Client: The target is the reactive intermediate/imine deaminase from Enterococcus villorum: MFNHKLYMKFIMYVGDFIFVLGQLPVDPTTGEICSDDINAQTSPIMINISQLLGELELTMDDAVKTTCFLTDMNNYESFNQVYALYFSDRFPEKSAFQVVALLKGELVEIEWIFAKK

The starting minibinder is: SEPLILLIFNVPLDSGGQIRVNVFIYPDRITIRATSAPELRDEAEEVVREILELLGLDPEEVDITYVN

Backbone model:
Amino acid sequence: MFNHKLYMKFIMYVGDFIFVLGQLPVDPTTGEICSDDINAQTSPIMINISQLLGELELTMDDAVKTTCFLTDMNNYESFNQVYALYFSDRFPEKSAFQVVALLKGELVEIEWIFAKK
Amino acid sequence: SEPLILLIFNVPLDSGGQIRVNVFIYPDRITIRATSAPELRDEAEEVVREILELLGLDPEEVDITYVN
């Protein structure tokens, strides 16, 4: 039985594409959801993926697809204002869906696909 | 060079400190790199054993490196 807290990142390499498991708005030091506010949840997701990209020698410009899950589509505009700040040159293709609930009770989760240059 | 799958485990310890375990899955082999402070080597070995058990991997068939 595994007896430690575990924070796992799953990265799959397929040809020139890199698939990253859905990113949750967690504080990486505690594993806890940061807030019940959409802006405060979106920022950690974008920060956490940016740090992972540094480890993978990728940048946001390598993103080709995001899939965004929100529990309330009325949050979309606020979510998007934060999300969009992390892209400078071009945006990945984005799908946004409203879902009934997310696993840890968060308001938002993002799945990512990157392409190597 | 690049793996098919990279698993990154971050394992904070109750005593303080953290063990990071990267599992690199290639078509024909699996390698593991465990990173921790040097004084946490025993803890790092324990965490790696637990991860191997979680993944169903034989420690004799995996190349394991411990890094400070």
């Amino acid at each position: 039985m595994f007896n430690h807290k575990l924070y796992m990142k799953f990265i799959m390499y397929v040809g020139d594409f890199i698939f990253v498991l859905g990113q949750l708005p967690v504080d990486p030091t505690t594993g806890e959801i940061c807030s019940d506010d959409i802006n405060a949840q979106t920022s950690p997701i974008m920060i956490n993926i940016s740090q992972l990209l540094g480890e993978l020698e990728l940048t946001m410009d390598d993103a080709v697809k995001t899939t965004c899950f929100l529990t309330d589509m009325n949050n979309y505009e606020s979510f998007n204002q934060v999300y969009a700040l992390y892209f400078s040159d071009r945006f990945p293709e984005k799908s946004a869906f409203q879902v009934v609930a997310l696993l840890k009770g968060e308001l938002v989760e993002i799945e990512w696909i990157f392409a190597k240059k | 060079s690049e793996p098919l799958i990279l698993l990154i485990f971050n394992v904070p310890l109750d005593s303080g400190g953290q063990i990071r375990v990267n599992v690199f899955i290639y078509p024909d082999r699996i390698t593991i790199r465990a990173t921790s402070a040097p004084e946490l080597r025993d803890e790092a070995e324990e965490v790696v054993r637990e991860i191997l058990e979680l993944l169903g991997l034989d420690p004799e068939e995996v190349d394991i490196t411990y890094v400070n």

The complexes discussed here are computer models, and every binding outcome is a prediction drawn from them, not a measurement.

Is the first candidate, with I8F in the binder's first strand, predicted to bind more tightly than the starting design?

Consultant: No, less tightly. Position 8 keeps its backbone hydrogen bond to target K9, but where isoleucine rests against target I11, the ring reaches target K9, L52 and E55 instead. Those contacts apparently fail to replace the fit of a compact, branched side chain. The starting design remains the parent, the best so far, on which each candidate is built.

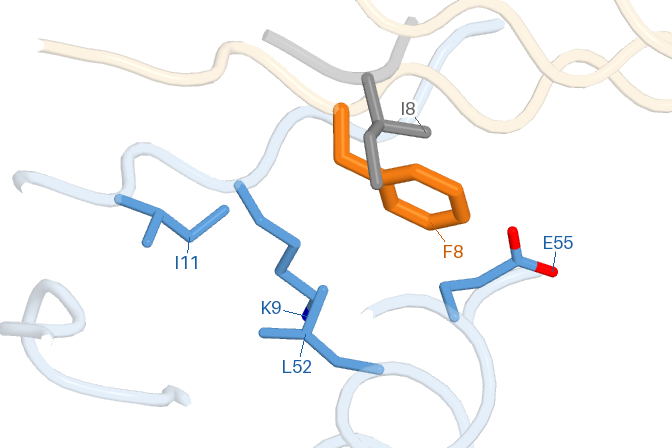
I8F is shown near target K9, I11, L52 and E55, with the old side chain gray, the new one orange and target residues blue. Dashes in these pictures mark polar contacts in a single prediction; the description keeps to bonds found in a majority of the models.

Client: With I8L, plus E50I in the binder's helix, is the prediction a stronger binder or a weaker one?

Consultant: A weaker one. Leucine keeps the contact with target I11 and adds target L52, while I50 still touches target F2 but cannot form glutamate's hydrogen bond to target H4. Losing that bond or isoleucine's strand-friendly shape at position 8 could be responsible.

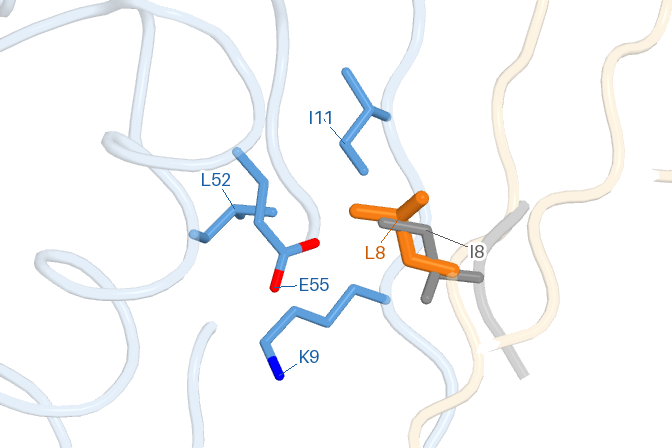
I8L is shown with target K9, I11, L52 and E55.

Client: If the binder carried N10D in the first strand and E50Y, would its predicted binding get stronger?

Consultant: Yes, it would. D10 retains the backbone hydrogen bond to target Y7 and trades side-chain contact with that residue for a salt bridge to target K9. Y50 gives up the bond to target H4 but lies against target F2, H4 and L6. Pairing a negative charge with the lysine is a plausible gain, though neither mutation is tested alone. Both enter the parent.

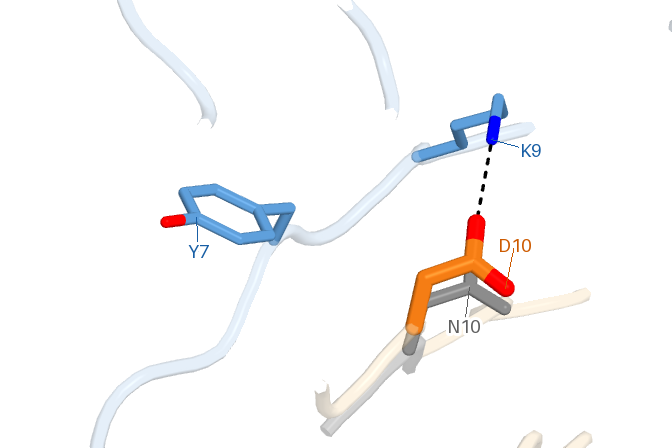
N10D is shown with target Y7 and K9.

Client: Do P3G, in the binder's opening loop, and V11Y, in its first strand, leave modelled binding intact?

Consultant: No, they impair it severely, and the candidate has no reliable placement on the target. In the parent, P3 touches target Y13 and V11 sits against target F2 and L6. Glycine may loosen the loop, or tyrosine may crowd the valine's space, but there are no trustworthy new contacts to judge by.

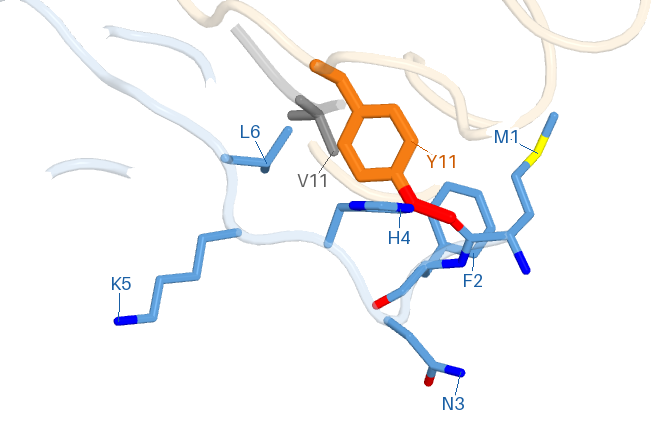
V11Y is shown with target residues M1 through L6.

Client: Is P12F, further along that strand, expected to bind more tightly than the parent?

Consultant: Yes, more tightly. Proline touches target K5 and Y7 but has no backbone NH to donate. Phenylalanine makes a backbone hydrogen bond with K5, keeps the Y7 contact and lays its ring against the target loop from P28 to G31. It probably helps both by extending the strand pairing and by covering that loop. P12F is carried forward.

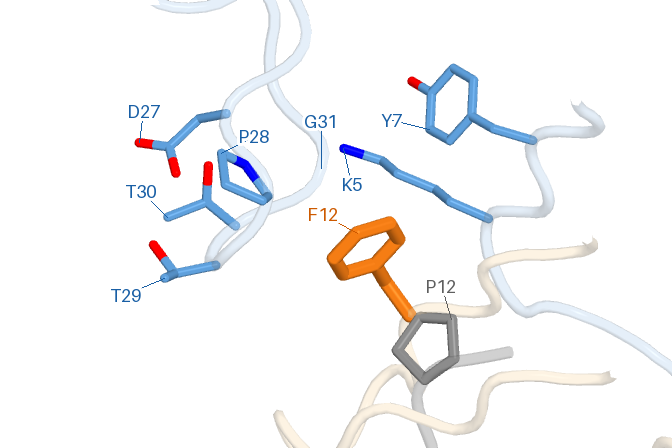
P12F is shown with target K5, Y7 and D27 through G31.

Client: Does the model make N22D, in the binder's second strand, with Y50E a stronger binder or a weaker one?

Consultant: A stronger one. Position 22 has no lasting contact with the target as either residue. Restoring E50 exchanges tyrosine's contacts with target F2 and L6 for the hydrogen bond to target H4. Binder D14 also pairs its backbone with target N3, and binder R20 no longer sits near the like charge of target K9. Any of these could contribute, and both mutations join the parent.

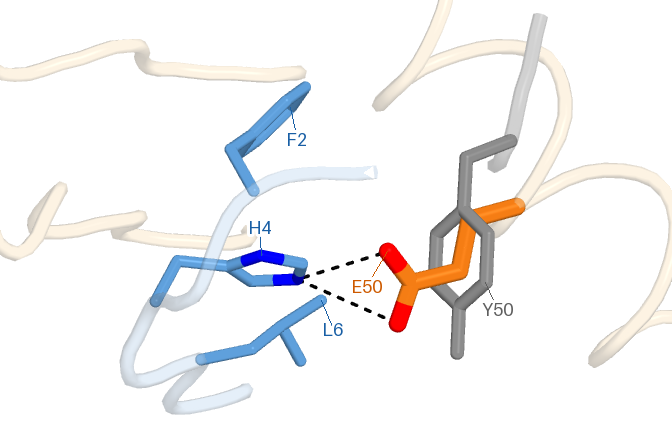
Y50E is shown with target F2, H4 and L6.

Client: With L7W and F9H, both in the first strand, would predicted binding get stronger?

Consultant: No, it would weaken sharply, with no dependable bound arrangement. In the parent, L7 meets target M8 and F10, and F9 meets target L6 and M8. Tryptophan may be too bulky for this hydrophobic patch, or histidine too polar.

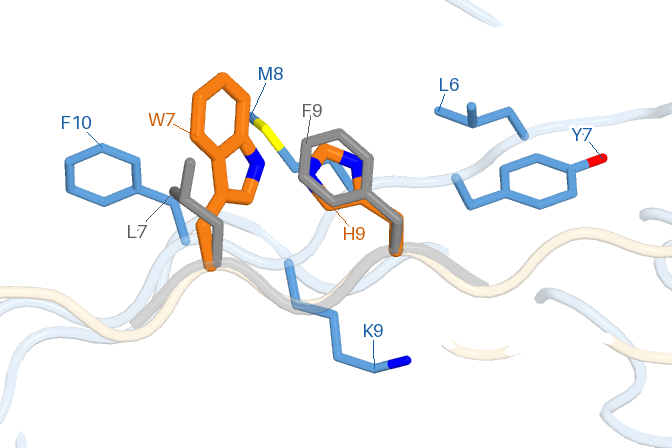
The L7W and F9H candidate is laid onto the parent's pose beside target L6 through F10.

Client: Does F12R leave the predicted binding intact?

Consultant: No, it impairs it greatly. Arginine keeps the backbone bond to target K5 and even hydrogen-bonds to the backbone of target P28 and T29. However, the ring's contacts with target Y7, V26 and G31 disappear, as does a bond from binder Q18 to target T29. A flexible, charged chain seems a poor substitute for a flat, nonpolar surface here.

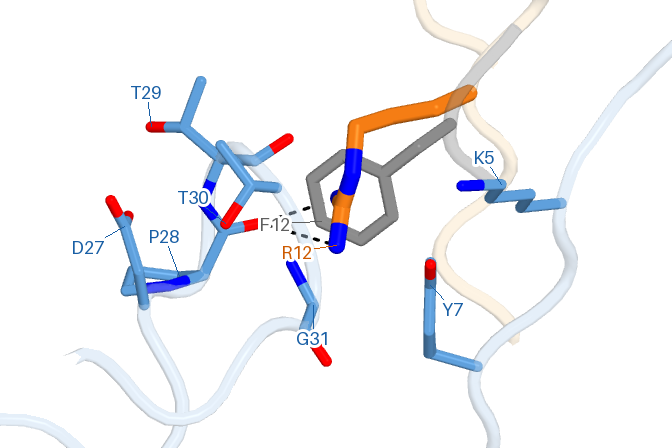
F12R is shown with target K5, Y7 and D27 through G31.

Client: Is a candidate with V11L and F12Y modelled as binding more tightly than the parent?

Consultant: No, about as tightly. Tyrosine preserves most of phenylalanine's contacts and adds a hydrogen bond to the backbone of target P28. Leucine keeps target H4 and L6 and reaches target F2, while binder E50 loses its bond to H4. Both may be tolerated, or their effects may cancel. The parent is unchanged.

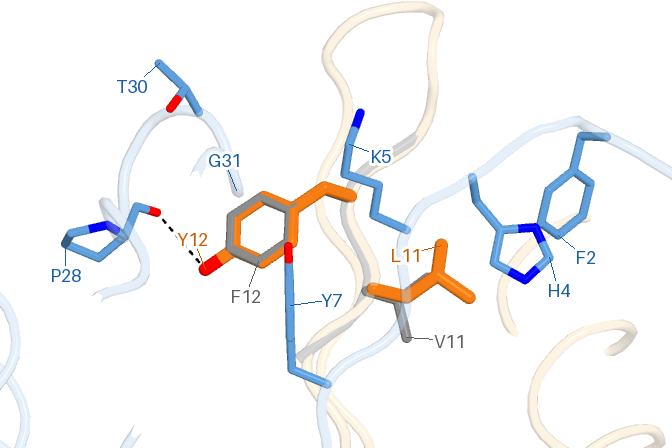
V11L and F12Y are shown with target F2, H4, K5, Y7, P28, T30 and G31.

Client: Should R20L in the second strand, with I51F in the helix, give a stronger binder or a weaker one?

Consultant: A much weaker one, by prediction. R20 forms a salt bridge with target E55, which leucine only grazes. F51 touches target L6 just as isoleucine does, and binder Q18 loses its bonds to target P28 and T29. The missing charge pair is a likely cause, although the larger ring could also disturb the helix.

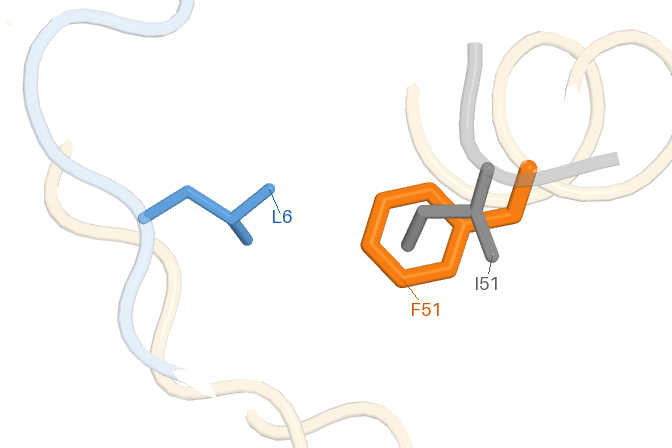
I51F is shown with target L6.

Client: If the binder carried E2M in its opening loop along with F12A, would modelled binding strengthen?

Consultant: No, it would fall a long way. Methionine still touches target Y13 but lacks glutamate's salt bridge to target K116. Alanine keeps only the backbone bond to target K5, leaving Y7 and the target loop without the ring, and binder Q18's bonds to that loop go too. Either loss could matter.

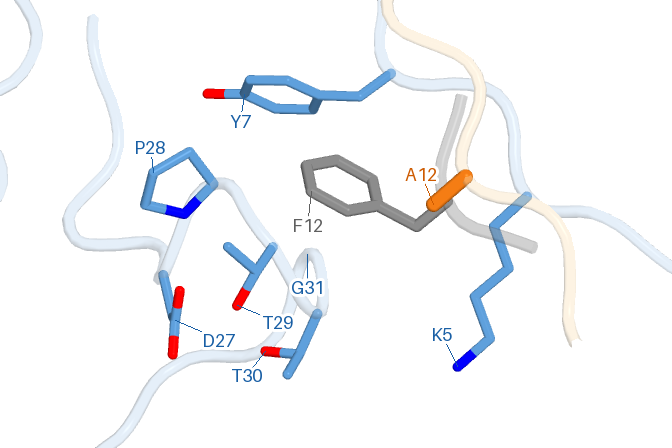
F12A is shown with target K5, Y7 and D27 through G31.

Client: Does predicted binding survive E2N with F12H intact?

Consultant: No, it is impaired. N2 likewise keeps target Y13 and loses the K116 salt bridge. Histidine holds the K5 backbone bond and contacts target Y7, T29, T30 and G31, but misses V26 and P28. Its smaller, more polar ring may be only a partial stand-in, though E2N could share the cost.

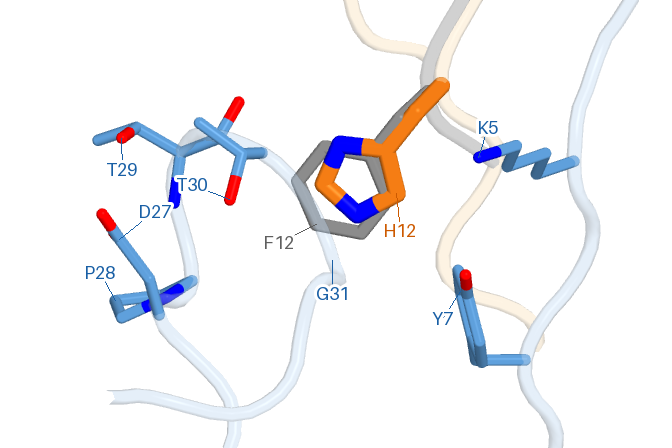
F12H is shown with target K5, Y7 and D27 through G31.

Client: Are L7M, and E46Q in the helix, expected to tighten binding relative to the parent?

Consultant: No, it stays about level. Methionine, flexible and hydrophobic, meets target M8 and F10 as leucine does. Q46 keeps glutamate's contact with target F2 and adds target M1, with no evident benefit. Neither is kept.

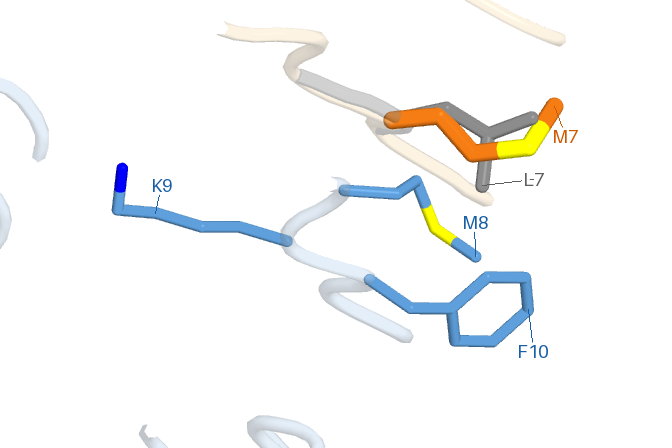
L7M is shown with target M8, K9 and F10.

Client: Is I32M, in the binder's third strand, a stronger or a weaker binder in the predictions?

Consultant: Neither; it binds about equally. Position 32 makes no persistent target contact before or after, and the fold presumably accepts either hydrophobic residue. The parent keeps I32.

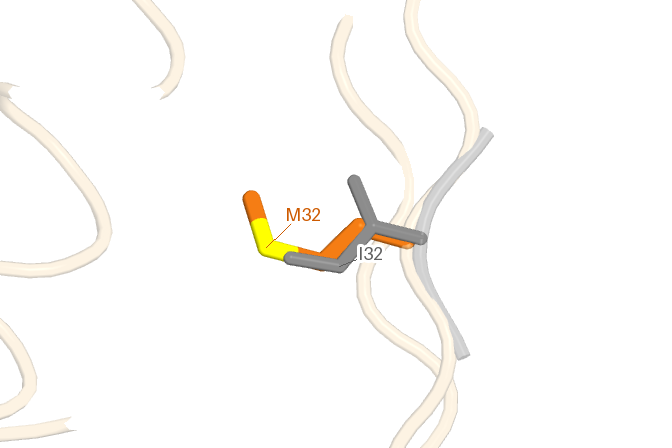
I32M is shown, with no target residue close enough to be drawn.

Client: Would I8M with V11F strengthen predicted binding?

Consultant: No, it would weaken it. M8 keeps target I11 and adds side-chain contacts with target K9 and L52, while F11 touches target H4 and L6 as valine does. Binder R20 comes close to the positive K9, and binder Q18 loses its bonds to the target loop. The larger side chains may nudge the strands out of their best fit.

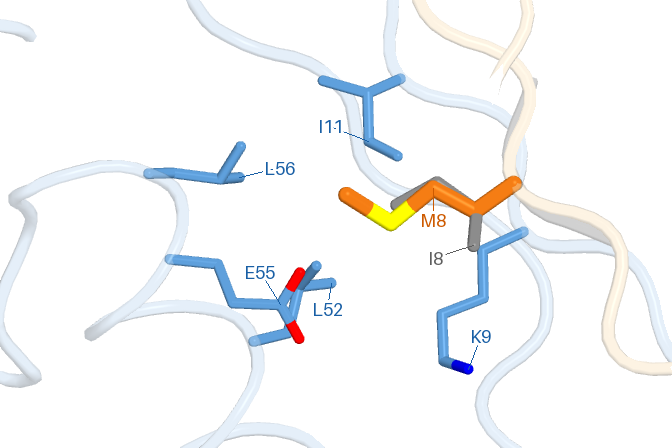
I8M is shown with target K9, I11, L52, E55 and L56.

Client: Does F12Q leave binding intact in the model?

Consultant: No, it impairs it. Glutamine retains the backbone bond to target K5 but none of the ring's contacts, and binder Q18 loses its bond to target P28. This single mutation suggests that the aromatic side chain contributes beyond the strand pairing.

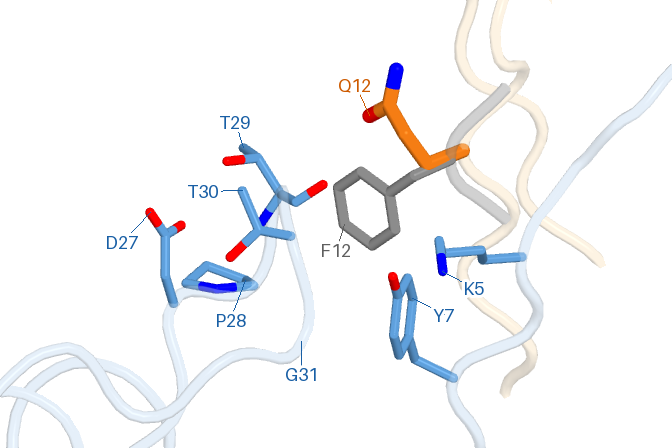
F12Q is shown with target K5, Y7 and D27 through G31.

Client: Which design comes out best overall?

Consultant: The one with N10D, P12F and N22D, and with position 50 back to glutamate. It is predicted to bind far better than the start, with a confidently modelled interface. Its sequence is: SEPLILLIFDVFLDSGGQIRVDVFIYPDRITIRATSAPELRDEAEEVVREILELLGLDPEEVDITYVN

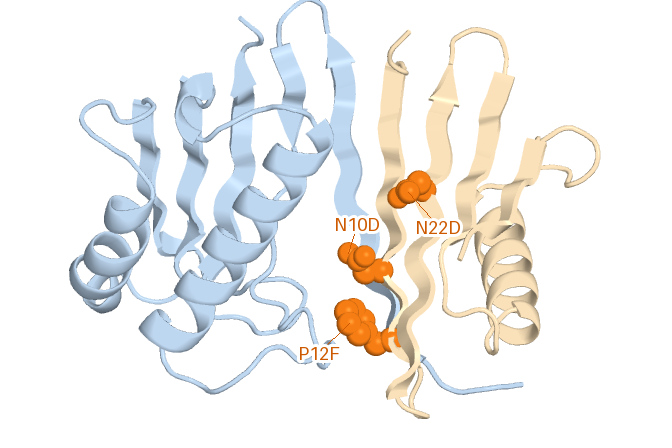
The final complex is shown with the target pale blue, the binder pale orange and side chains that differ from the start as orange spheres.

Client: What does this target want from a binder?

Consultant: The predictions favor a strand that pairs with the target's N-terminal stretch, through backbone bonds from binder L4, L6, I8, D10, F12 and D14 to target Y13, I11, K9, Y7, K5 and N3. The clearest side-chain preference is at binder position 12, where phenylalanine, or perhaps tyrosine, covers target Y7 and the loop around P28.

They also favor isoleucine at binder position 8, leucine or methionine at 7, phenylalanine at 9, and valine or leucine at 11. Around these, the best design pairs binder E2 with target K116, D10 with K9, R20 with E55 and E50 with H4, while binder Q18 bonds to the target loop.

The models argue against proline, arginine or glutamine at position 12 and phenylalanine at 8. On less certain evidence from paired mutations, they also discourage alanine or histidine at 12, large rings at 7, 11 or 51, histidine at 9, glycine at 3, and removing the charges at 2 or 20.